Engineer: The target is a PUA domain-containing protein from Thermocladium: MKTRDPYLIRRALSIIGYEYGHKVVERLSGGDLMVEYNVALNRIRQLYYNGELAFTIRASDGYLLPTILGAEFIDSHAIVKSDAVPFIMKGRNVPKSMVIKIVNARAGMDIAVRDETGSLVAVGRLLISPDELKGIGRGFIIRIRQHRGNRELVDAGN

The starting binder is a nanobody, numbered sequentially along its chain: QVQLVESGGGLVQAGGTLKLSCAASGSLSRFDAMAWYRQAPGKQRELVASITRFGLTDYADSVKGRFTISKDNAENTLYLRMNSLKPEDTAVYYCKATGWSGVDGKDYWGQGTQVTVSS

The predicted pose of the binder on its target:
Amino acid sequence: MKTRDPYLIRRALSIIGYEYGHKVVERLSGGDLMVEYNVALNRIRQLYYNGELAFTIRASDGYLLPTILGAEFIDSHAIVKSDAVPFIMKGRNVPKSMVIKIVNARAGMDIAVRDETGSLVAVGRLLISPDELKGIGRGFIIRIRQHRGNRELVDAGN
Amino acid sequence: QVQLVESGGGLVQAGGTLKLSCAASGSLSRFDAMAWYRQAPGKQRELVASITRFGLTDYADSVKGRFTISKDNAENTLYLRMNSLKPEDTAVYYCKATGWSGVDGKDYWGQGTQVTVSS
Repeated sequence: MKTRDPYLIRRALSIIGYEYGHKVVERLSGGDLMVEYNVALNRIRQLYYNGELAFTIRASDGYLLPTILGAEFIDSHAIVKSDAVPFIMKGRNVPKSMVIKIVNARAGMDIAVRDETGSLVAVGRLLISPDELKGIGRGFIIRIRQHRGNRELVDAGN
Repeated sequence: QVQLVESGGGLVQAGGTLKLSCAASGSLSRFDAMAWYRQAPGKQRELVASITRFGLTDYADSVKGRFTISKDNAENTLYLRMNSLKPEDTAVYYCKATGWSGVDGKDYWGQGTQVTVSS
């Protein structure tokens, strides 16, 4: 059931605020919010911002995970090297060597993945604590869930 | 074709303030991020600050707390307010905008504006 019920919206925002902090809730509150609610399970399943899906439920714990749109609202992010962007756009996970910094995030969080300009590239799960970024290590540290895909020109240029 | 034109650079004494402007020839809504970069002689161009469509900002550690990035969507203009300027802030400052991937995905650069901070 997709609804603008203020109580159900407040519940969704409370879940997101617990996960990502108060500023994310403030940013979301500036838009037209709807939730998809499962009445039988008494669960918030999705949050929509201005008619677009921004957060969707993680079945295991009922947390709300950002889509690419939702990732624009969260402060929790990683900055990646420009060289990584083409691979992330193909759905590849992000190795430690390609991460410049991690901001406002803990291991296990879904975070925004941004390029060096701050442009949003993807959303994914941070697999290590930010302190471990400083150490020597190998392997992927962000598991990509969604990426923006094609950044190809529609604008022909003047 | 998107054009970005920087202004507001100049010579300033250490501790001083400057405000840079970057006027875009079109709507800022076409960009998913905008940023300021700088390049000192003999050095690589480096990110100074960035701002997203929804106003999330990020700063290089060397300028955090001193510089403020902002934008005015009605005026199609990106700003950088630089306080407590240091000689090491001397550089050409460039405005960058990144097109939304569903539009063009291209980077657009301004011509640069010189900032010189004297001791």

Where does it sit?

Analyst: All structures and binding outcomes here are computed predictions, not measurements. In the binder's CDR2, Phe54 lies against target Tyr49, Glu72 and Phe73, while Asp58 engages target His77 and Lys101. Binder Asp32, Tyr37 and Lys96 hydrogen-bond to a target loop carrying Thr117 and Ser119.

Engineer: Is Leu56Ile likely to harm binding?

Analyst: No, it is likely very beneficial. In CDR2, leucine rests against target Asp75, whereas isoleucine meets target Arg27, Phe73 and Ile74. Branching nearer the backbone may fit this partly nonpolar patch better. Binder Ala33 also gains contact with target Gly118, although contacts with target Arg148 and Arg151 are lost. This variant becomes the parent.

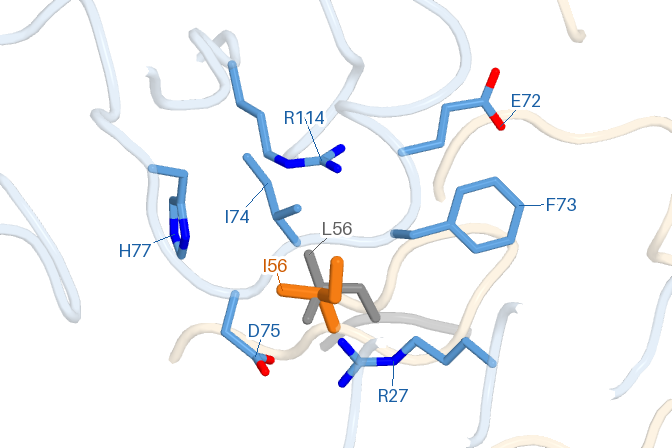
Leu56Ile, with the old side chain gray, the new one orange and target residues blue, including Arg27, Phe73, Ile74 and Asp75. Each close-up shows one of several predicted models, with close polar atoms joined by dashes; the text counts only contacts that most of the models share.

Engineer: Does the Asp58Tyr variant hold onto the target as well as the parent?

Analyst: No, it is predicted to hold on far less well. Aspartate hydrogen-bonds to target His77 and forms a salt bridge with target Lys101. Tyrosine gives up both bonds, lying against target His77, Ile79 and Gly118 and hydrogen-bonding to target Arg114. The ring's contacts apparently cannot replace those of a small, charged group.

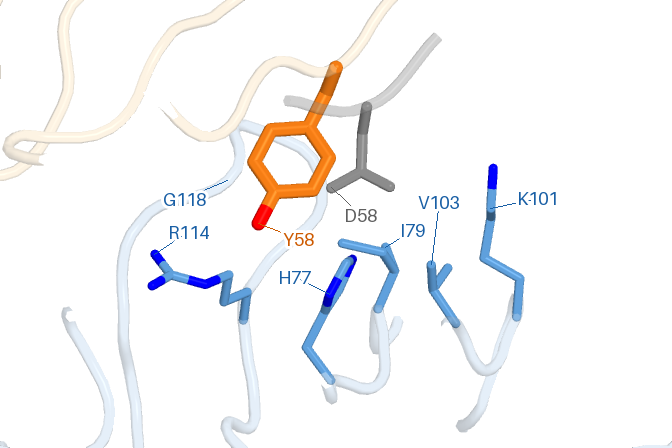
Asp58Tyr beside target His77, Ile79, Lys101 and Arg114.

Engineer: Any binding penalty from Phe54Leu with Asp58Asn?

Analyst: Yes, a large predicted penalty. Leucine removes the ring that touches target Arg27, Tyr49, Glu72 and Phe73, and asparagine removes the charge facing target Lys101. The variant cannot be placed reliably, and this trial cannot separate the two mutations.

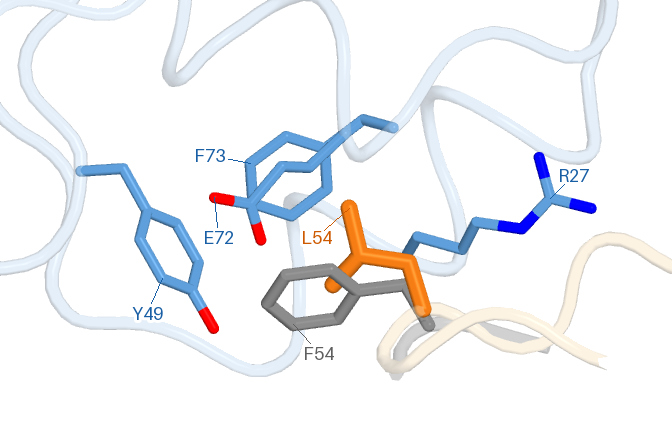
Phe54Leu overlaid on the parent's pose, near target Arg27, Tyr49, Glu72 and Phe73.

Engineer: Is Thr52Ser with Thr98Val likely to be harmful?

Analyst: No, likely beneficial. In CDR2, Thr52 leans on target Arg114, which the smaller serine only grazes. In CDR3, Thr98 skims the target loop, while valine settles against target Thr117. Trading a hydroxyl for a methyl may improve that packing, but the binder also shifts and its Trp100 regains target Arg148, so neither mutation earns sole credit. Both enter the parent.

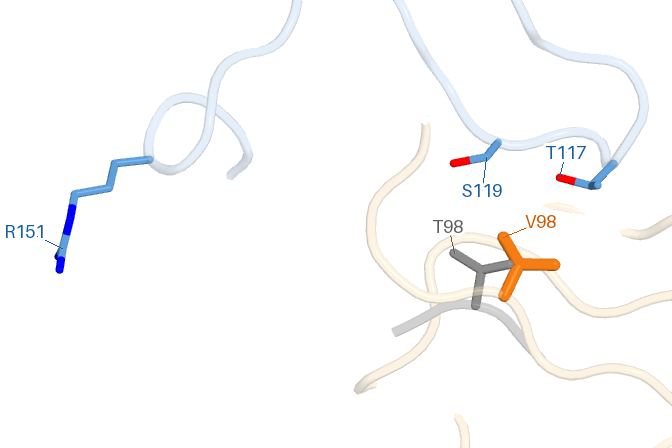
Thr98Val beside target Thr117, Ser119 and Arg151.

Engineer: With Ala33Gly and Phe54Leu, does it still hold on as well?

Analyst: Yes, and it is expected to hold even better. In CDR1, Ala33 presses on target Gly118, while glycine only brushes that loop. The binder shifts, and its Met34 gains a backbone-to-backbone hydrogen bond with target Thr117, perhaps because losing the methyl makes room. Leu54 keeps phenylalanine's packing against target Glu72 and Phe73 but loses a backbone hydrogen bond to target Arg27.

Both mutations join the parent. Since leucine is acceptable here, Asp58Asn becomes the likelier cause of the earlier penalty.

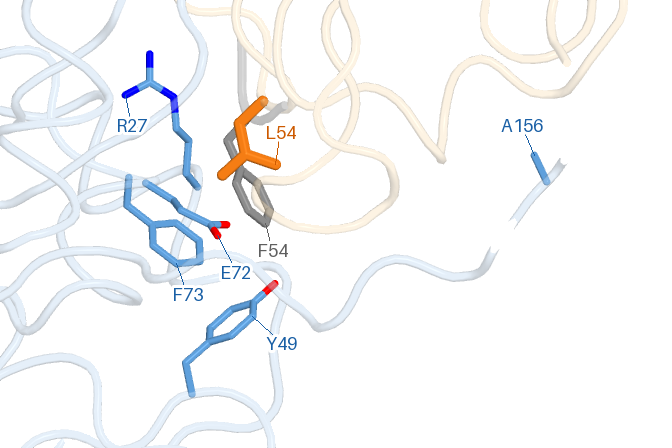
Phe54Leu beside target Arg27, Tyr49, Glu72 and Phe73.

Engineer: Any penalty from Asp58Tyr with Gly102Arg?

Analyst: Yes, a large computed penalty. Tyr58 contacts target Ile79 and Ile100 but lacks aspartate's hydrogen bond to target His77. In CDR3, where glycine has no lasting contact, Arg102 forms salt bridges with target Glu52 and Glu72. Meanwhile the binder shifts, and its Met34, Ala35 and Tyr37 lose contacts with target Glu116 and Thr117. The new bridges seem insufficient compensation.

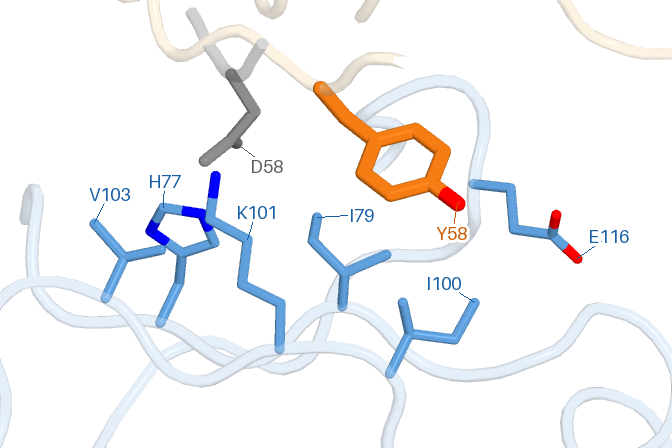
Asp58Tyr beside target His77, Ile79 and Ile100.

Engineer: Is Asp58Tyr alone likely to harm this parent?

Analyst: Yes, it is likely very harmful. Aspartate nestles against target His77 and Ile79, whereas the tyrosine variant has no dependable placement. This mutation is enough for a large predicted loss without Gly102Arg.

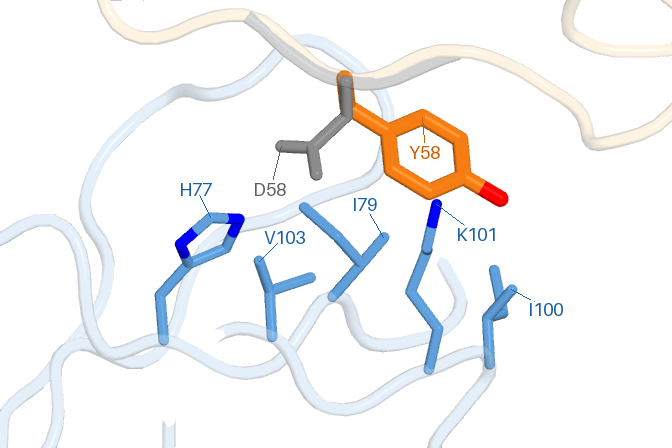
Asp58Tyr overlaid on the parent's pose, near target His77, Ile79 and Lys101.

Engineer: Does a variant pairing Asp58Tyr with Ser101Ile hold on as well?

Analyst: No, its predicted hold is far weaker. Binder Ser101 has no persistent target contact, and the variant's position is too uncertain to assign contacts to either new residue. Replacing Asp58 could explain the loss, leaving isoleucine's own effect unknown.

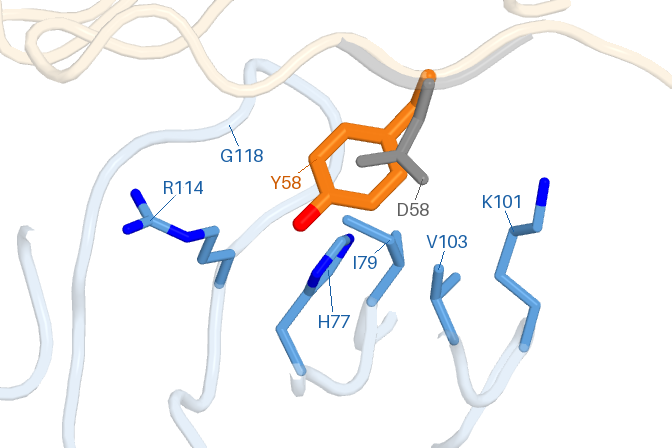
Asp58Tyr superimposed on the parent's pose, with target His77, Ile79 and Arg114.

Engineer: Any binding penalty from Gly33Trp?

Analyst: Yes, a large one is predicted. Binder Gly33 lightly touches target Thr117, Gly118 and Ser119. No convincing complex emerges with tryptophan, plausibly because its bulky rings cannot fit where the two backbones approach.

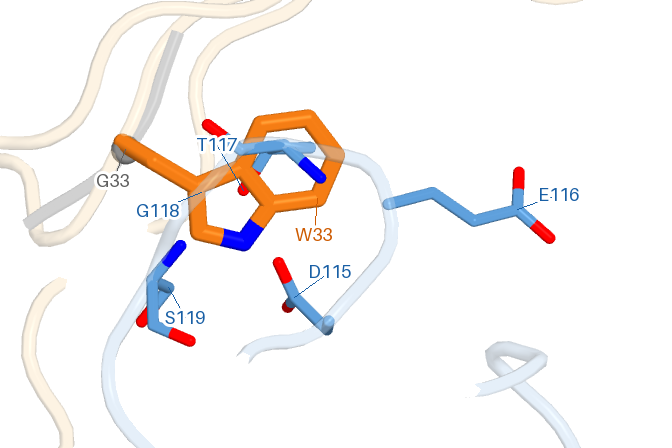
Gly33Trp overlaid on the parent's pose, near target Thr117, Gly118 and Ser119.

Engineer: Is Arg53Lys with Val103Gly likely to be harmful?

Analyst: Yes, likely very harmful. Binder Arg53 forms a salt bridge with target Glu72, while Val103 just grazes target Arg151 and Glu152. Lysine keeps the charge but has less reach and fewer hydrogen-bond donors, and glycine may loosen CDR3. Either could matter, and the variant's contacts are unresolved.

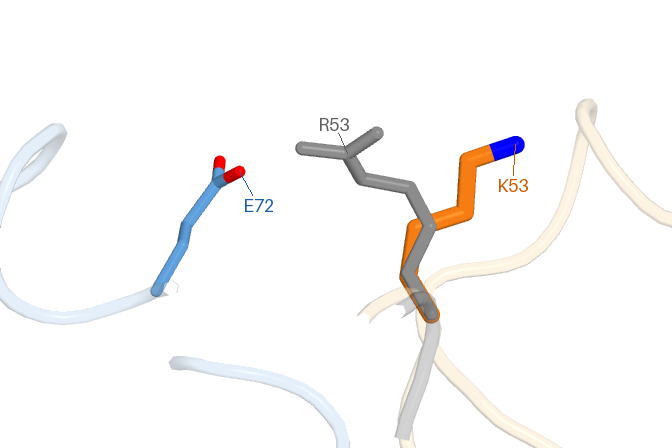
Arg53Lys overlaid on the parent's pose, near target Glu72.

Engineer: Does the Tyr59Val variant still hold on as well?

Analyst: Yes, about as well, by prediction. Both residues hydrogen-bond to target Lys101 through the binder's backbone, which probably explains why the side chain matters little. With no clear gain, the parent keeps tyrosine.

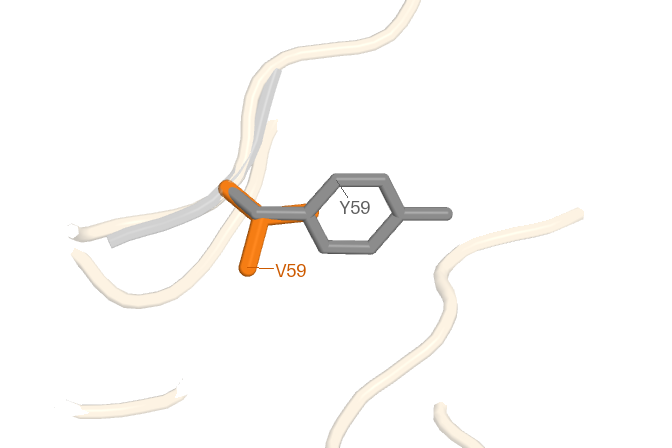
Tyr59Val, with no target residue close enough to draw.

Engineer: Any penalty from Asp58Tyr with Gly99Arg?

Analyst: Yes, a predicted penalty. Tyr58 touches target Ile79 and Lys101 but again lacks the hydrogen bond to target His77. Neither glycine nor arginine at binder position 99 finds a steady partner. Binder Asp32 also loses its hydrogen bonds to target Ser119 and Leu120, suggesting that the disturbance spreads.

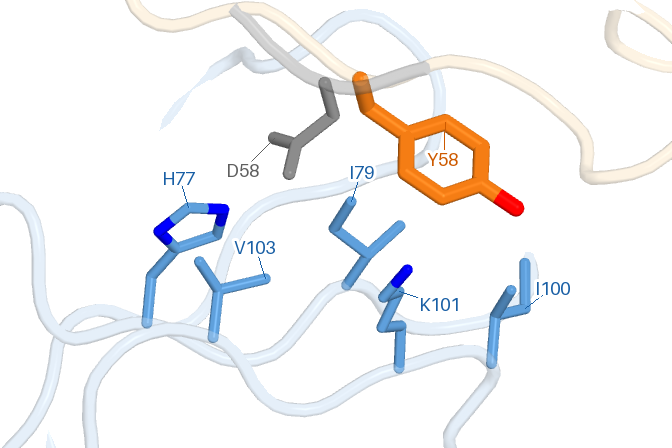
Asp58Tyr beside target His77, Ile79 and Lys101.

Engineer: Is Asp32Val with Ile56Asn likely to harm binding?

Analyst: Yes, it is likely very harmful. Binder Asp32 hydrogen-bonds to target Ser119 and the Leu120 backbone, and pairs its charge with target Arg148. Valine's side chain can do none of that. Asparagine, in turn, puts a polar group where Ile56 rests against target Arg27. The variant has no trustworthy placement, and the blame cannot be divided.

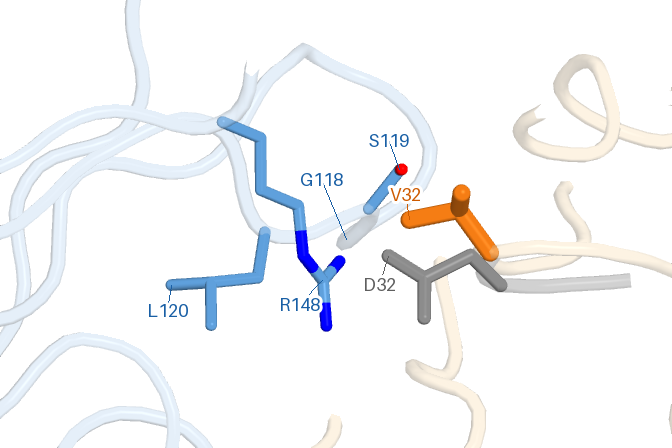
Asp32Val overlaid on the parent's pose, near target Ser119, Leu120 and Arg148.

Engineer: With Arg53Tyr and Gly102Gln, does it hold on as well?

Analyst: No, it is expected to hold on far less well. Tyrosine cannot reproduce arginine's salt bridge with target Glu72, while binder Gly102 has no stable contact to lose. That points toward position 53, though the mutation is not isolated and the new contacts are uncertain.

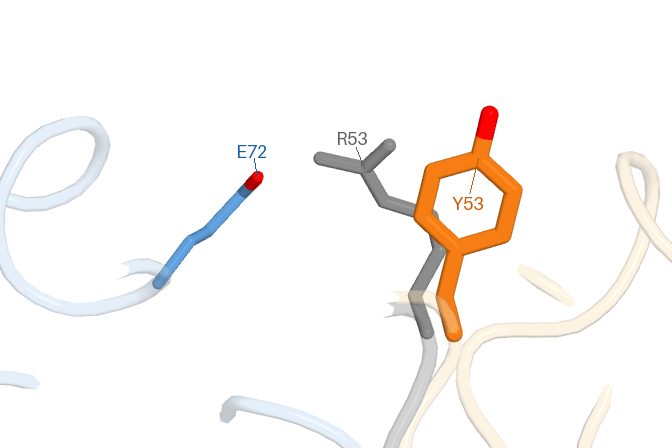
Arg53Tyr overlaid on the parent's pose, near target Glu72.

Engineer: Any penalty from Gly102Arg alone?

Analyst: None is predicted, and no bonus either. Neither residue keeps a steady target contact, so the salt bridges seen alongside Asp58Tyr do not recur. The parent stays unchanged.

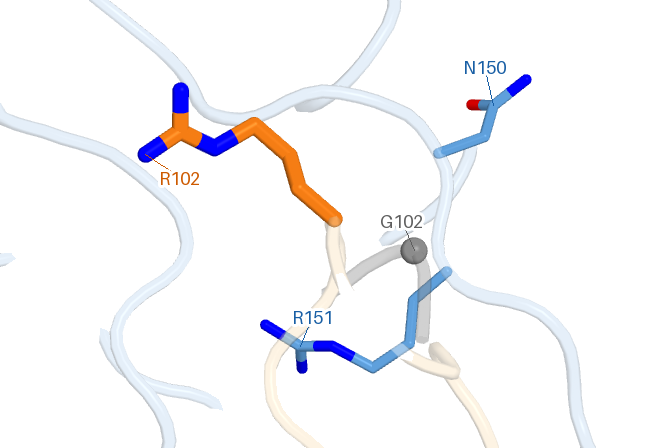
Gly102Arg near target Asn150 and Arg151.

Engineer: Which design comes out best overall?

Analyst: The one carrying Ala33Gly, Thr52Ser, Phe54Leu, Ile56 in place of leucine, and Thr98Val. It has a confidently modelled interface and is predicted to bind far better than the start: QVQLVESGGGLVQAGGTLKLSCAASGSLSRFDGMAWYRQAPGKQRELVASISRLGITDYADSVKGRFTISKDNAENTLYLRMNSLKPEDTAVYYCKAVGWSGVDGKDYWGQGTQVTVSS

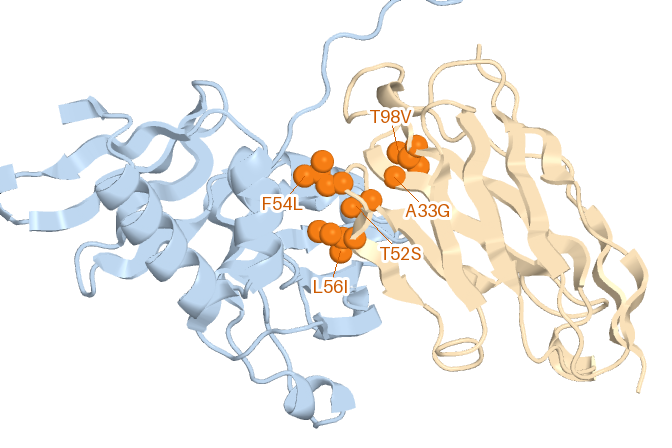
The final complex, with the target pale blue, the binder pale orange and side chains that differ from the start as orange spheres.

Engineer: What does this target want from a binder?

Analyst: The predictions favor a close fit along the target loop from Glu116 to Leu120. Binder Asp32, Tyr37 and the Met34 backbone supply hydrogen bonds there, with a small residue at 33 and valine packing at 98. In CDR2, they favor isoleucine at 56 against target Arg27, a hydrophobic residue at 54 against target Glu72 and Phe73, and aspartate at 58 against target His77. Binder Asp32 and Arg53 appear worth keeping for their salt bridges to target Arg148 and Glu72, respectively, although that evidence comes from paired mutations.

They disfavor tyrosine at binder position 58 in every setting tried, and tryptophan at 33. Valine at 59 and arginine at 102 are tolerated but bring no predicted gain.